# Designing a nanobody against ATP synthase F1 subunit epsilon

The target is ATP synthase F1 subunit epsilon: MLVNIINLEKIIYSDETDEAVLPGREGQLTILPHHAPLITLLKKGKIKLRKKGEERLFEIDEGILEVNPKEVNILVTLPANAAH

The starting nanobody, numbered sequentially along its chain: EVQLVESGGRLVRTGGSLRLSCAASGFTFSTRIMGWFRQAPGKEREVVAAINPSGSLTWHADFVKGRFTISRDNAKNTVYLQMNSLKPEDTAVYYCAADTIFYYDSPEYVDYWGQGTQVTVSS

Predicted structure:
């Protein structure tokens, strides 16, 4: 599934991904290929992306998750100074 | 009592513009995701745009990107939809909604709906 992470209208990540684990407001969300379409809020926490056994982490302050049949879009704000 | 009251829907010509408003009361507006949905006759209700509680993040469906803009004013408990470059296929009843999750095909899981406002776009 194509996963895009977007900050202030700029794409900061875009790749085919096997699994996305996100900090949903009501608890952890796991998105796999062909997940049902939805839009929900993300809270402060870490996004974990897994591709072929490799993991990548992104710290976020808040976000909106949008899952559609074509792709997964994650609109985020980033914590101050978290990128060191 | 929770109320969401949409207004501003009317007849406009193709290429025209329209601004919808939704006044909210009876719940803590500033903590909710707000959204606009639409339903054309004989079709399922579909999500058009969403905005996070602070208004810092917005999402728009691909079929309205570049034409519609969601915004909110938490001091007035109001969410807006600015609609530009309107097309006949935008003809629908537009609904305001508040929730923590919007499912595209399961509108019965939305916490709060408005009554709807009719938008009609003529050729």
């Amino acid at each position: 599934m194509l996963v895009n992470i977007i900050n202030l209208e700029k794409i900061i990540y875009s790749d085919e991904t096997d699994e996305a684990v996100l900090p949903g407001r009501e608890g952890q969300l796991t998105i796999l290929p062909h997940h049902a379409p939805l839009i929900t809020l993300l809270k402060k926490g870490k996004i974990k992306l897994r591709k072929k056994g490799e993991e990548r982490l992104f710290e976020i302050d808040e976000g909106i998750l949008e899952v559609n049949p074509k792709e997964v879009n994650i609109l985020v704000t980033l914590p101050a100074n978290a990128a060191h | 009592e929770v109320q969401l009251v949409e207004s501003g829907g009317r007849l406009v010509r193709t290429g025209g513009s329209l601004r919808l408003s939704c006044a909210a009361s009876g719940f803590t507006f500033s903590t909710r995701i707000m959204g606009w949905f639409r339903q054309a006759p004989g079709k399922e209700r579909e999500v058009v745009a969403a905005i996070n509680p602070s208004g810092s993040l917005t999402w728009h469906a691909d079929f309205v990107k570049g034409r519609f803009t969601i915004s909110r004013d938490n001091a007035k408990n109001t969410v807006y939809l600015q609609m530009n470059s309107l097309k006949p296929e935008d003809t629908a009843v537009y609904y305001c909604a508040a929730d923590t999750i919007f499912y595209y095909d399961s509108p019965e899981y939305v916490d709060y709906w408005g009554q709807g406002t009719q938008v009609t776009v003529s050729s």

Every structure and outcome here is a computed prediction, and none has been measured.

## Round 1: p.Ile101Asn

Binder Ile101, in CDR3, rests against target Thr40 and is mutated to asparagine. The variant ranks worse than the starting design, which remains the parent sequence. It has no reliable placement on the target, perhaps because a polar amide replaces isoleucine's nonpolar surface poorly.

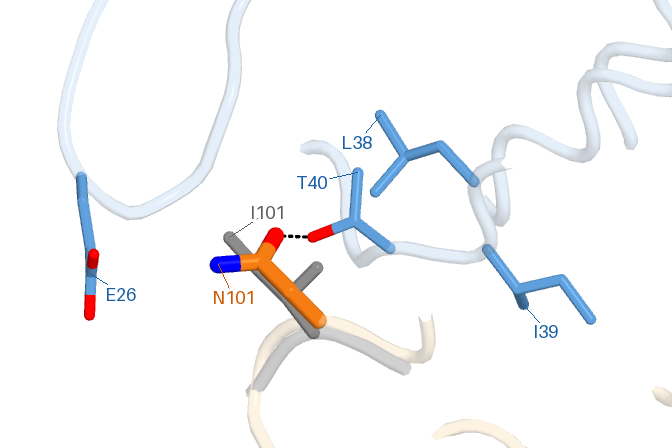
The p.Ile101Asn site, with the old side chain in gray, the new one in orange, and target Glu26, Leu38, Ile39 and Thr40 in blue. Dashes in these pictures mark polar contacts in a single prediction; the text goes by what most predictions agree on, which may be fewer bonds.

## Round 2: p.Leu57Asp and p.Ile101Pro

In CDR2, Leu57 nestles among target Glu62, Gly63, Ile64, Leu75, Val76 and Thr77. It becomes aspartate, while Ile101, beside target Thr40, becomes proline. The pair comes out behind in the prediction, with an uncertain binding mode. Aspartate may repel Glu62 and proline may distort CDR3, but their effects cannot be separated.

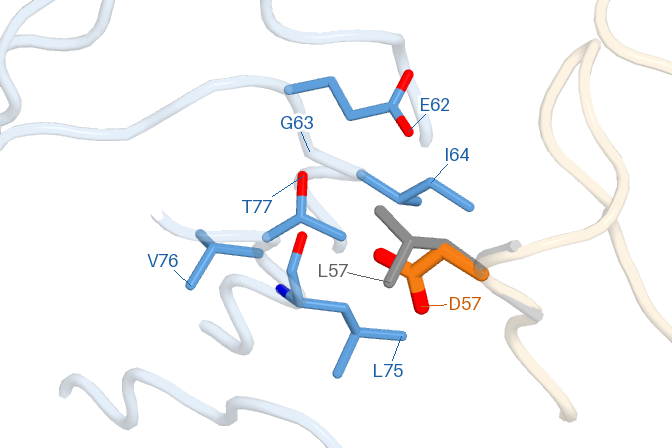
The p.Leu57Asp site, overlaid on the parent's pose, with target Glu62 to Ile64 and Leu75 to Thr77.

## Round 3: p.Ile101Phe

Phenylalanine replaces Ile101, offering target Thr40 an aromatic neighbor. The calculation disfavors it and yields no dependable complex. Hydrophobicity alone seems insufficient here, and isoleucine's compact, branched shape may matter.

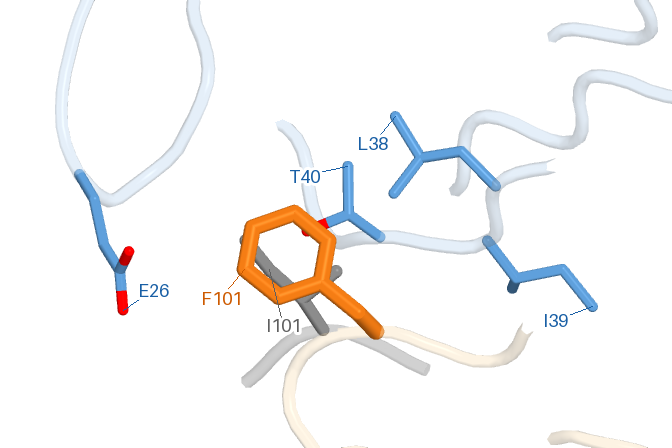
The p.Ile101Phe site beside target Glu26, Leu38, Ile39 and Thr40.

## Round 4: p.Asn52Pro and p.Ile101Lys

Asn52 in CDR2, which touches target Ile64, becomes proline, and Ile101, against target Thr40, becomes lysine. The result is a poorer predicted binder whose position is unresolved. Either proline's backbone constraint or lysine's charge could be responsible.

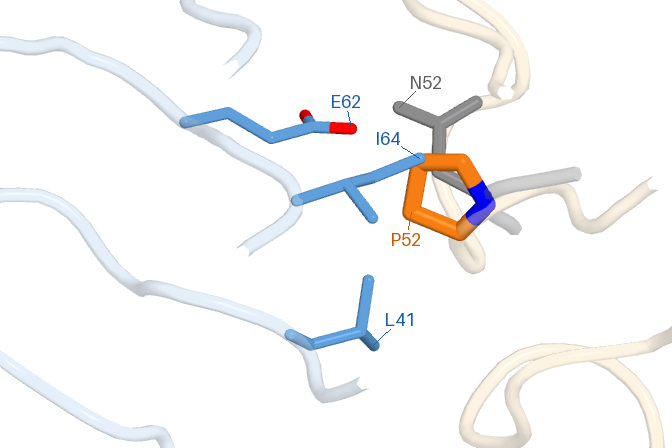
The p.Asn52Pro site with target Leu41, Glu62 and Ile64.

## Round 5: p.Thr31Tyr and p.Tyr104Trp

Thr31 in CDR1, whose backbone hydrogen-bonds to target Arg25, becomes tyrosine. Tryptophan replaces CDR3's Tyr104, which lies along target Pro37, Leu38 and Ile39 and hydrogen-bonds to Glu66. Together they rank worse, and no trustworthy interface emerges. Both side chains grow, so crowding at either site is plausible.

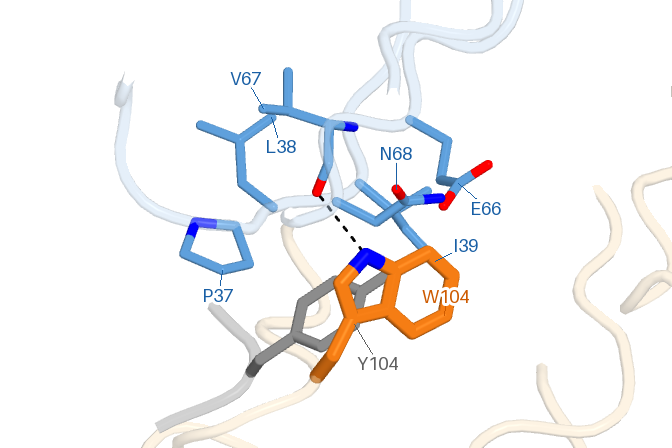
The p.Tyr104Trp site near target Pro37, Leu38, Ile39 and Glu66.

## Round 6: p.Phe102Leu

Phe102 in CDR3, joined to target Ile39 by a hydrogen bond between backbones, changes to leucine. This is expected to reduce affinity, and the docking becomes uncertain. Leucine could form the same bond, so that contact does not explain the loss. The ring may help shape the loop.

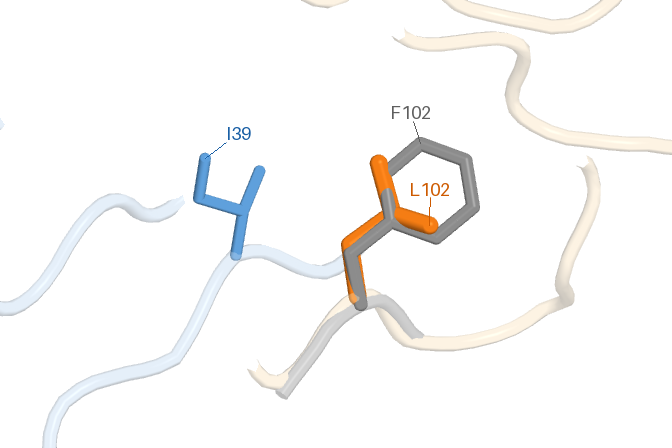
The p.Phe102Leu site next to target Ile39.

## Round 7: p.Ile101Arg

Arginine takes the place of Ile101 against target Thr40. The mutation is disfavored by the calculation, which cannot settle on an orientation for the nanobody. A long, charged side chain probably fits poorly where a short nonpolar one sits.

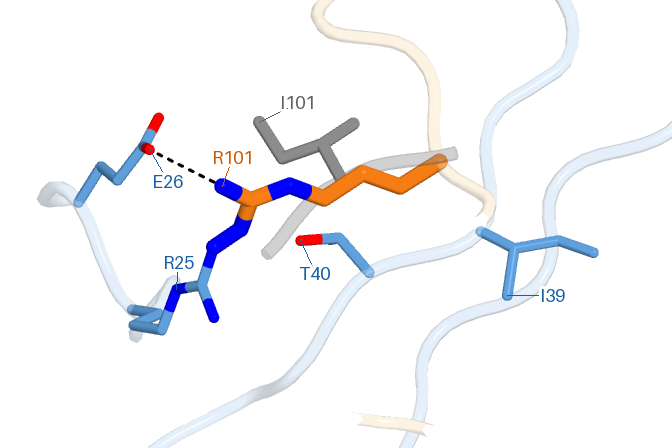
The p.Ile101Arg site with target Arg25, Glu26, Ile39 and Thr40.

## Round 8: p.Ile101Gln

The same Ile101, in contact with target Thr40, becomes the polar but neutral glutamine. This variant comes out behind, without a well-defined complex. Since amide, aromatic and charged replacements all trail the parent sequence, the position appears to need both isoleucine's shape and its nonpolar character.

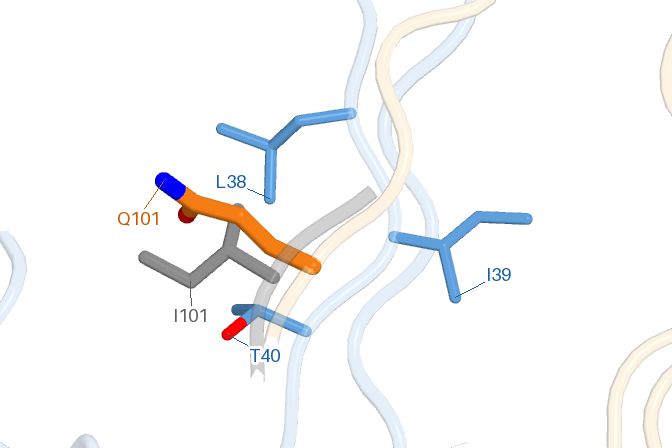
The p.Ile101Gln site alongside target Leu38, Ile39 and Thr40.

## Round 9: p.Tyr103Ile

Tyr103 in CDR3 leans on target Leu38 and is mutated to isoleucine. The variant ranks worse, so the starting design is still the parent sequence. Its new contacts cannot be read reliably, but a shorter side chain may reach Leu38 less well or alter the loop.

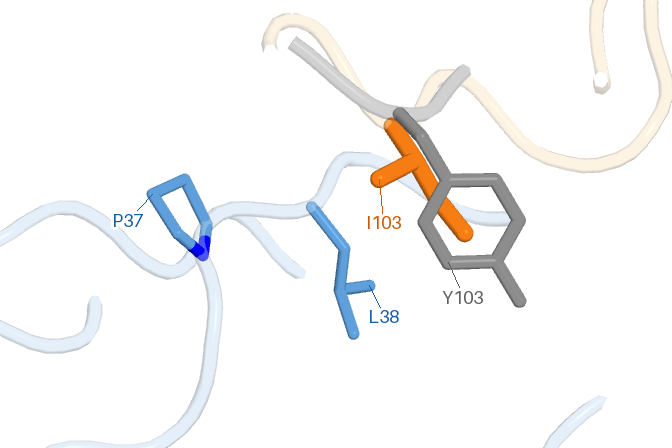
The p.Tyr103Ile site with target Pro37 and Leu38.

## Round 10: p.Ile33Leu

Ile33 in CDR1, which touches target Leu41, becomes its isomer leucine. The variant ranks far better and becomes the parent sequence. Leu33 keeps the contact with Leu41 and also reaches target Ile39. Moving the branch one carbon away from the backbone probably lets it cover more of this hydrophobic strand.

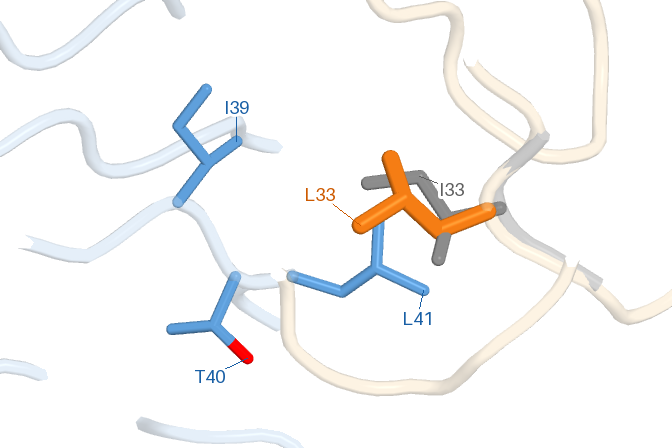
The p.Ile33Leu site facing target Ile39, Thr40 and Leu41.

## Round 11: p.Pro53Thr

Pro53 in CDR2 sits against target Leu41 and changes to threonine. The ranking is essentially unchanged, and the parent sequence keeps proline. Thr53 only grazes target Arg25 and Leu41, suggesting that neither proline's rigidity nor its closer contact is essential.

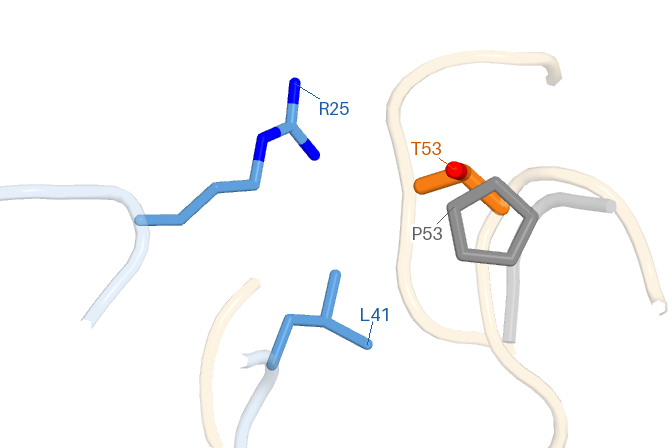
The p.Pro53Thr site near target Arg25 and Leu41.

## Round 12: p.Leu57Ile

Isoleucine replaces Leu57 on the target strands spanning Glu62 to Ile64 and Leu75 to Thr77. The two designs come out about level, and leucine stays. Ile57 meets the same residues, so this patch seems to accept either branching pattern in an aliphatic side chain.

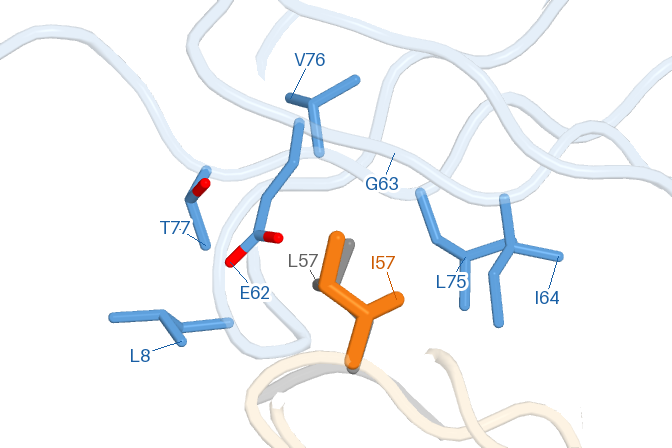
The p.Leu57Ile site among target Leu8, Glu62 to Ile64 and Leu75 to Thr77.

## Round 13: p.Leu57His

On those same target strands, binder Leu57 now becomes histidine. This is a far poorer predicted binder, with no credible docked arrangement. A flat, polar ring probably matches the nonpolar surface around target Ile64 and Leu75 much less well than leucine or isoleucine does.

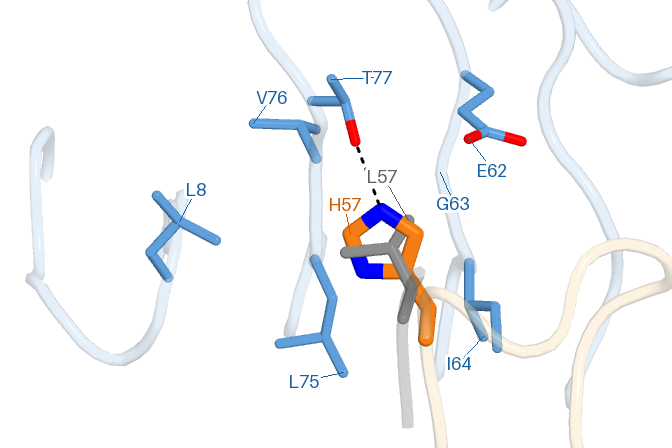
The p.Leu57His site with target Leu8, Glu62 to Ile64 and Leu75 to Thr77.

## Round 14: p.Phe102Val

Valine replaces Phe102, the main-chain partner of target Ile39. The variant comes out behind and is set aside. Val102 makes no persistent contact with the target. Framework Val47 also loses target Ile39, although binder Leu33 gains target Thr40. Taken with the leucine result, this suggests that the aromatic ring helps position CDR3 for backbone pairing.

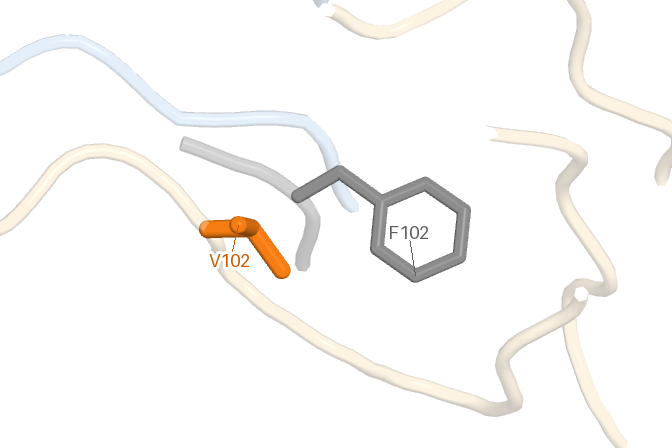
The p.Phe102Val site, with the old binder overlaid on the new pose and no target residue near enough to draw.

## Round 15: p.Thr100Ser and p.Tyr104His

Thr100 in CDR3, whose backbone hydrogen-bonds to target Thr40, becomes serine. Tyr104, which in the current parent touches only target Pro37, becomes histidine. The calculation favors the pair, and both mutations enter the parent sequence.

Ser100 preserves the bond to Thr40. His104 lies along target Pro37, Leu38 and Ile39, forms a main-chain hydrogen bond with Pro37, and hydrogen-bonds to target Glu66. The smaller ring may let the loop settle closer, though neither mutation is tested alone.

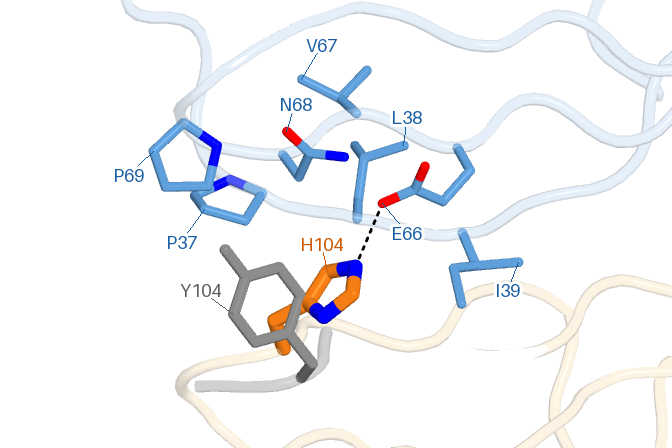
The p.Tyr104His site beside target Pro37 to Ile39 and Glu66 to Pro69.

## Round 16: p.Leu33Pro and p.Leu57Ile

Leu33, bridging target Ile39 and Leu41, becomes proline, while Leu57, on the patch around target Ile64 and Leu75, becomes isoleucine. The combination ranks far worse and cannot be placed with confidence. Because p.Leu57Ile alone is roughly neutral in an earlier parent, proline is the likelier cause: it shortens the side chain's reach and removes a backbone hydrogen-bond donor.

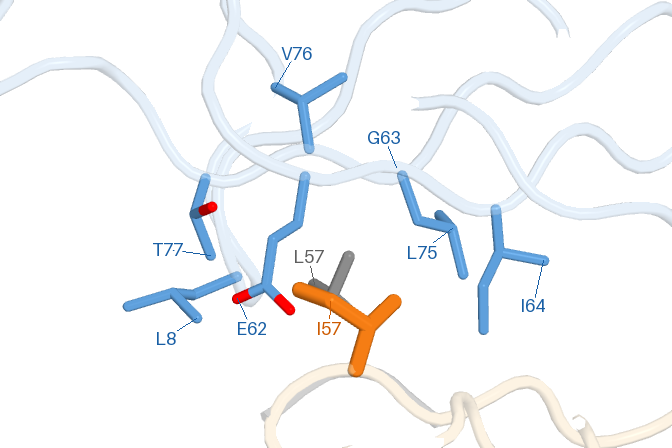
The p.Leu57Ile site, overlaid on the parent's pose, with target Leu8, Glu62 to Ile64 and Leu75 to Thr77.

## Round 17: p.Trp59Arg

Trp59 in CDR2 covers target Ile39, Glu66 and Leu75 and hydrogen-bonds to Glu66. It is mutated to arginine. The change is expected to reduce affinity sharply, and the binding geometry becomes unclear. Arginine could in principle pair with Glu66, but it probably cannot replace the indole's broad nonpolar face.

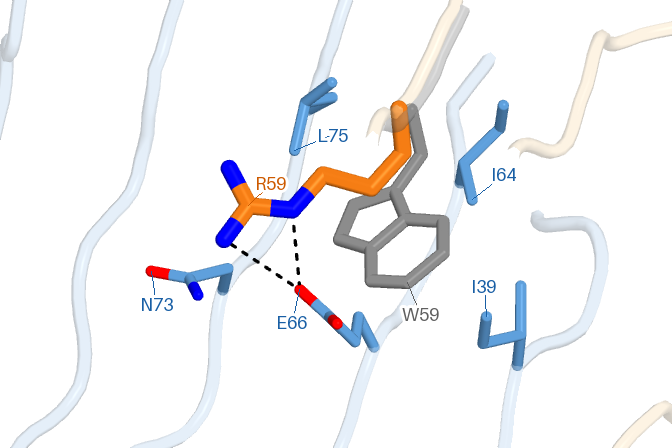
The p.Trp59Arg site with target Ile39, Ile64, Glu66, Asn73 and Leu75.

## Round 18: p.His104Leu

Leucine replaces His104, which contacts target Pro37 to Ile39 and hydrogen-bonds to Glu66 and the Pro37 backbone. The variant comes out ahead in the prediction and becomes the parent sequence.

Leu104 retains these interactions except the bond to Glu66. Binder Ala50 and Phe102 now press against target Ile39, and binder Asp105 meets target Pro37, while binder Tyr103 leaves target Leu38. An improved nonpolar fit seems to outweigh the lost hydrogen bond.

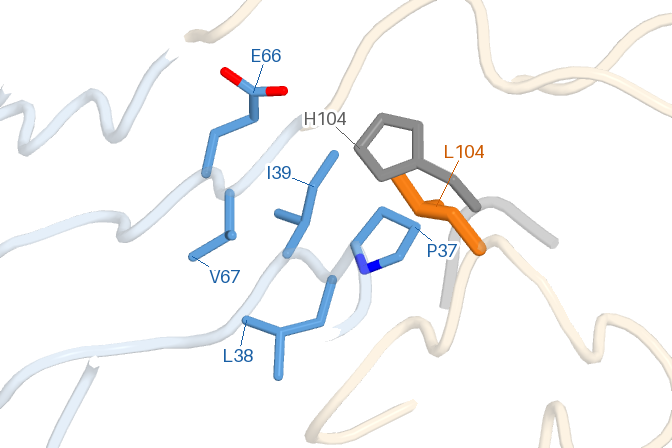
The p.His104Leu site near target Pro37, Leu38, Ile39, Glu66 and Val67.

## The final design: p.Ile33Leu, p.Thr100Ser and p.Tyr104Leu

The best-ranked sequence overall: EVQLVESGGRLVRTGGSLRLSCAASGFTFSTRLMGWFRQAPGKEREVVAAINPSGSLTWHADFVKGRFTISRDNAKNTVYLQMNSLKPEDTAVYYCAADSIFYLDSPEYVDYWGQGTQVTVSS

With these three mutations, it is a far better predicted binder than the starting design, and its interface is modelled with confidence.

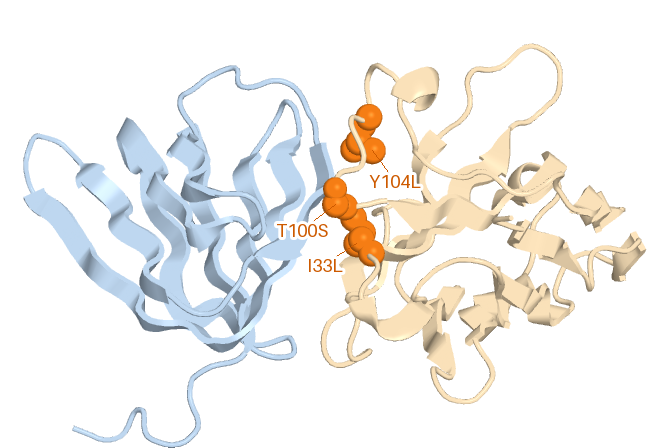
The whole final complex, with the target in pale blue, the binder in pale orange and the side chains that differ from the start as orange spheres.

## What this target wants from a binder

The predictions favor closely fitted nonpolar side chains over the target strands carrying Ile39, Leu41, Ile64 and Leu75. On the binder, that means leucine at 33, the source of the largest gain, leucine or isoleucine at 57, and tryptophan at 59. Position 53 is more forgiving, accepting proline or threonine.

In CDR3, they favor backbone hydrogen bonds from binder positions 100, 102 and 104 to target Thr40, Ile39 and Pro37, respectively. The preferred side chains are isoleucine at 101, phenylalanine at 102 and leucine at 104, with serine or threonine supporting the bond at 100. Tyrosine outranks isoleucine at 103, although its contact is absent from the final model. Further hydrogen bonds link binder Asn52, Ser54 and Ser56 to target Glu62, and the binder's Thr31 backbone to target Arg25.

The calculations argue against polar, charged or aromatic replacements at 101, smaller aliphatic residues at 102, histidine at 57, arginine at 59 and, probably, proline at 33.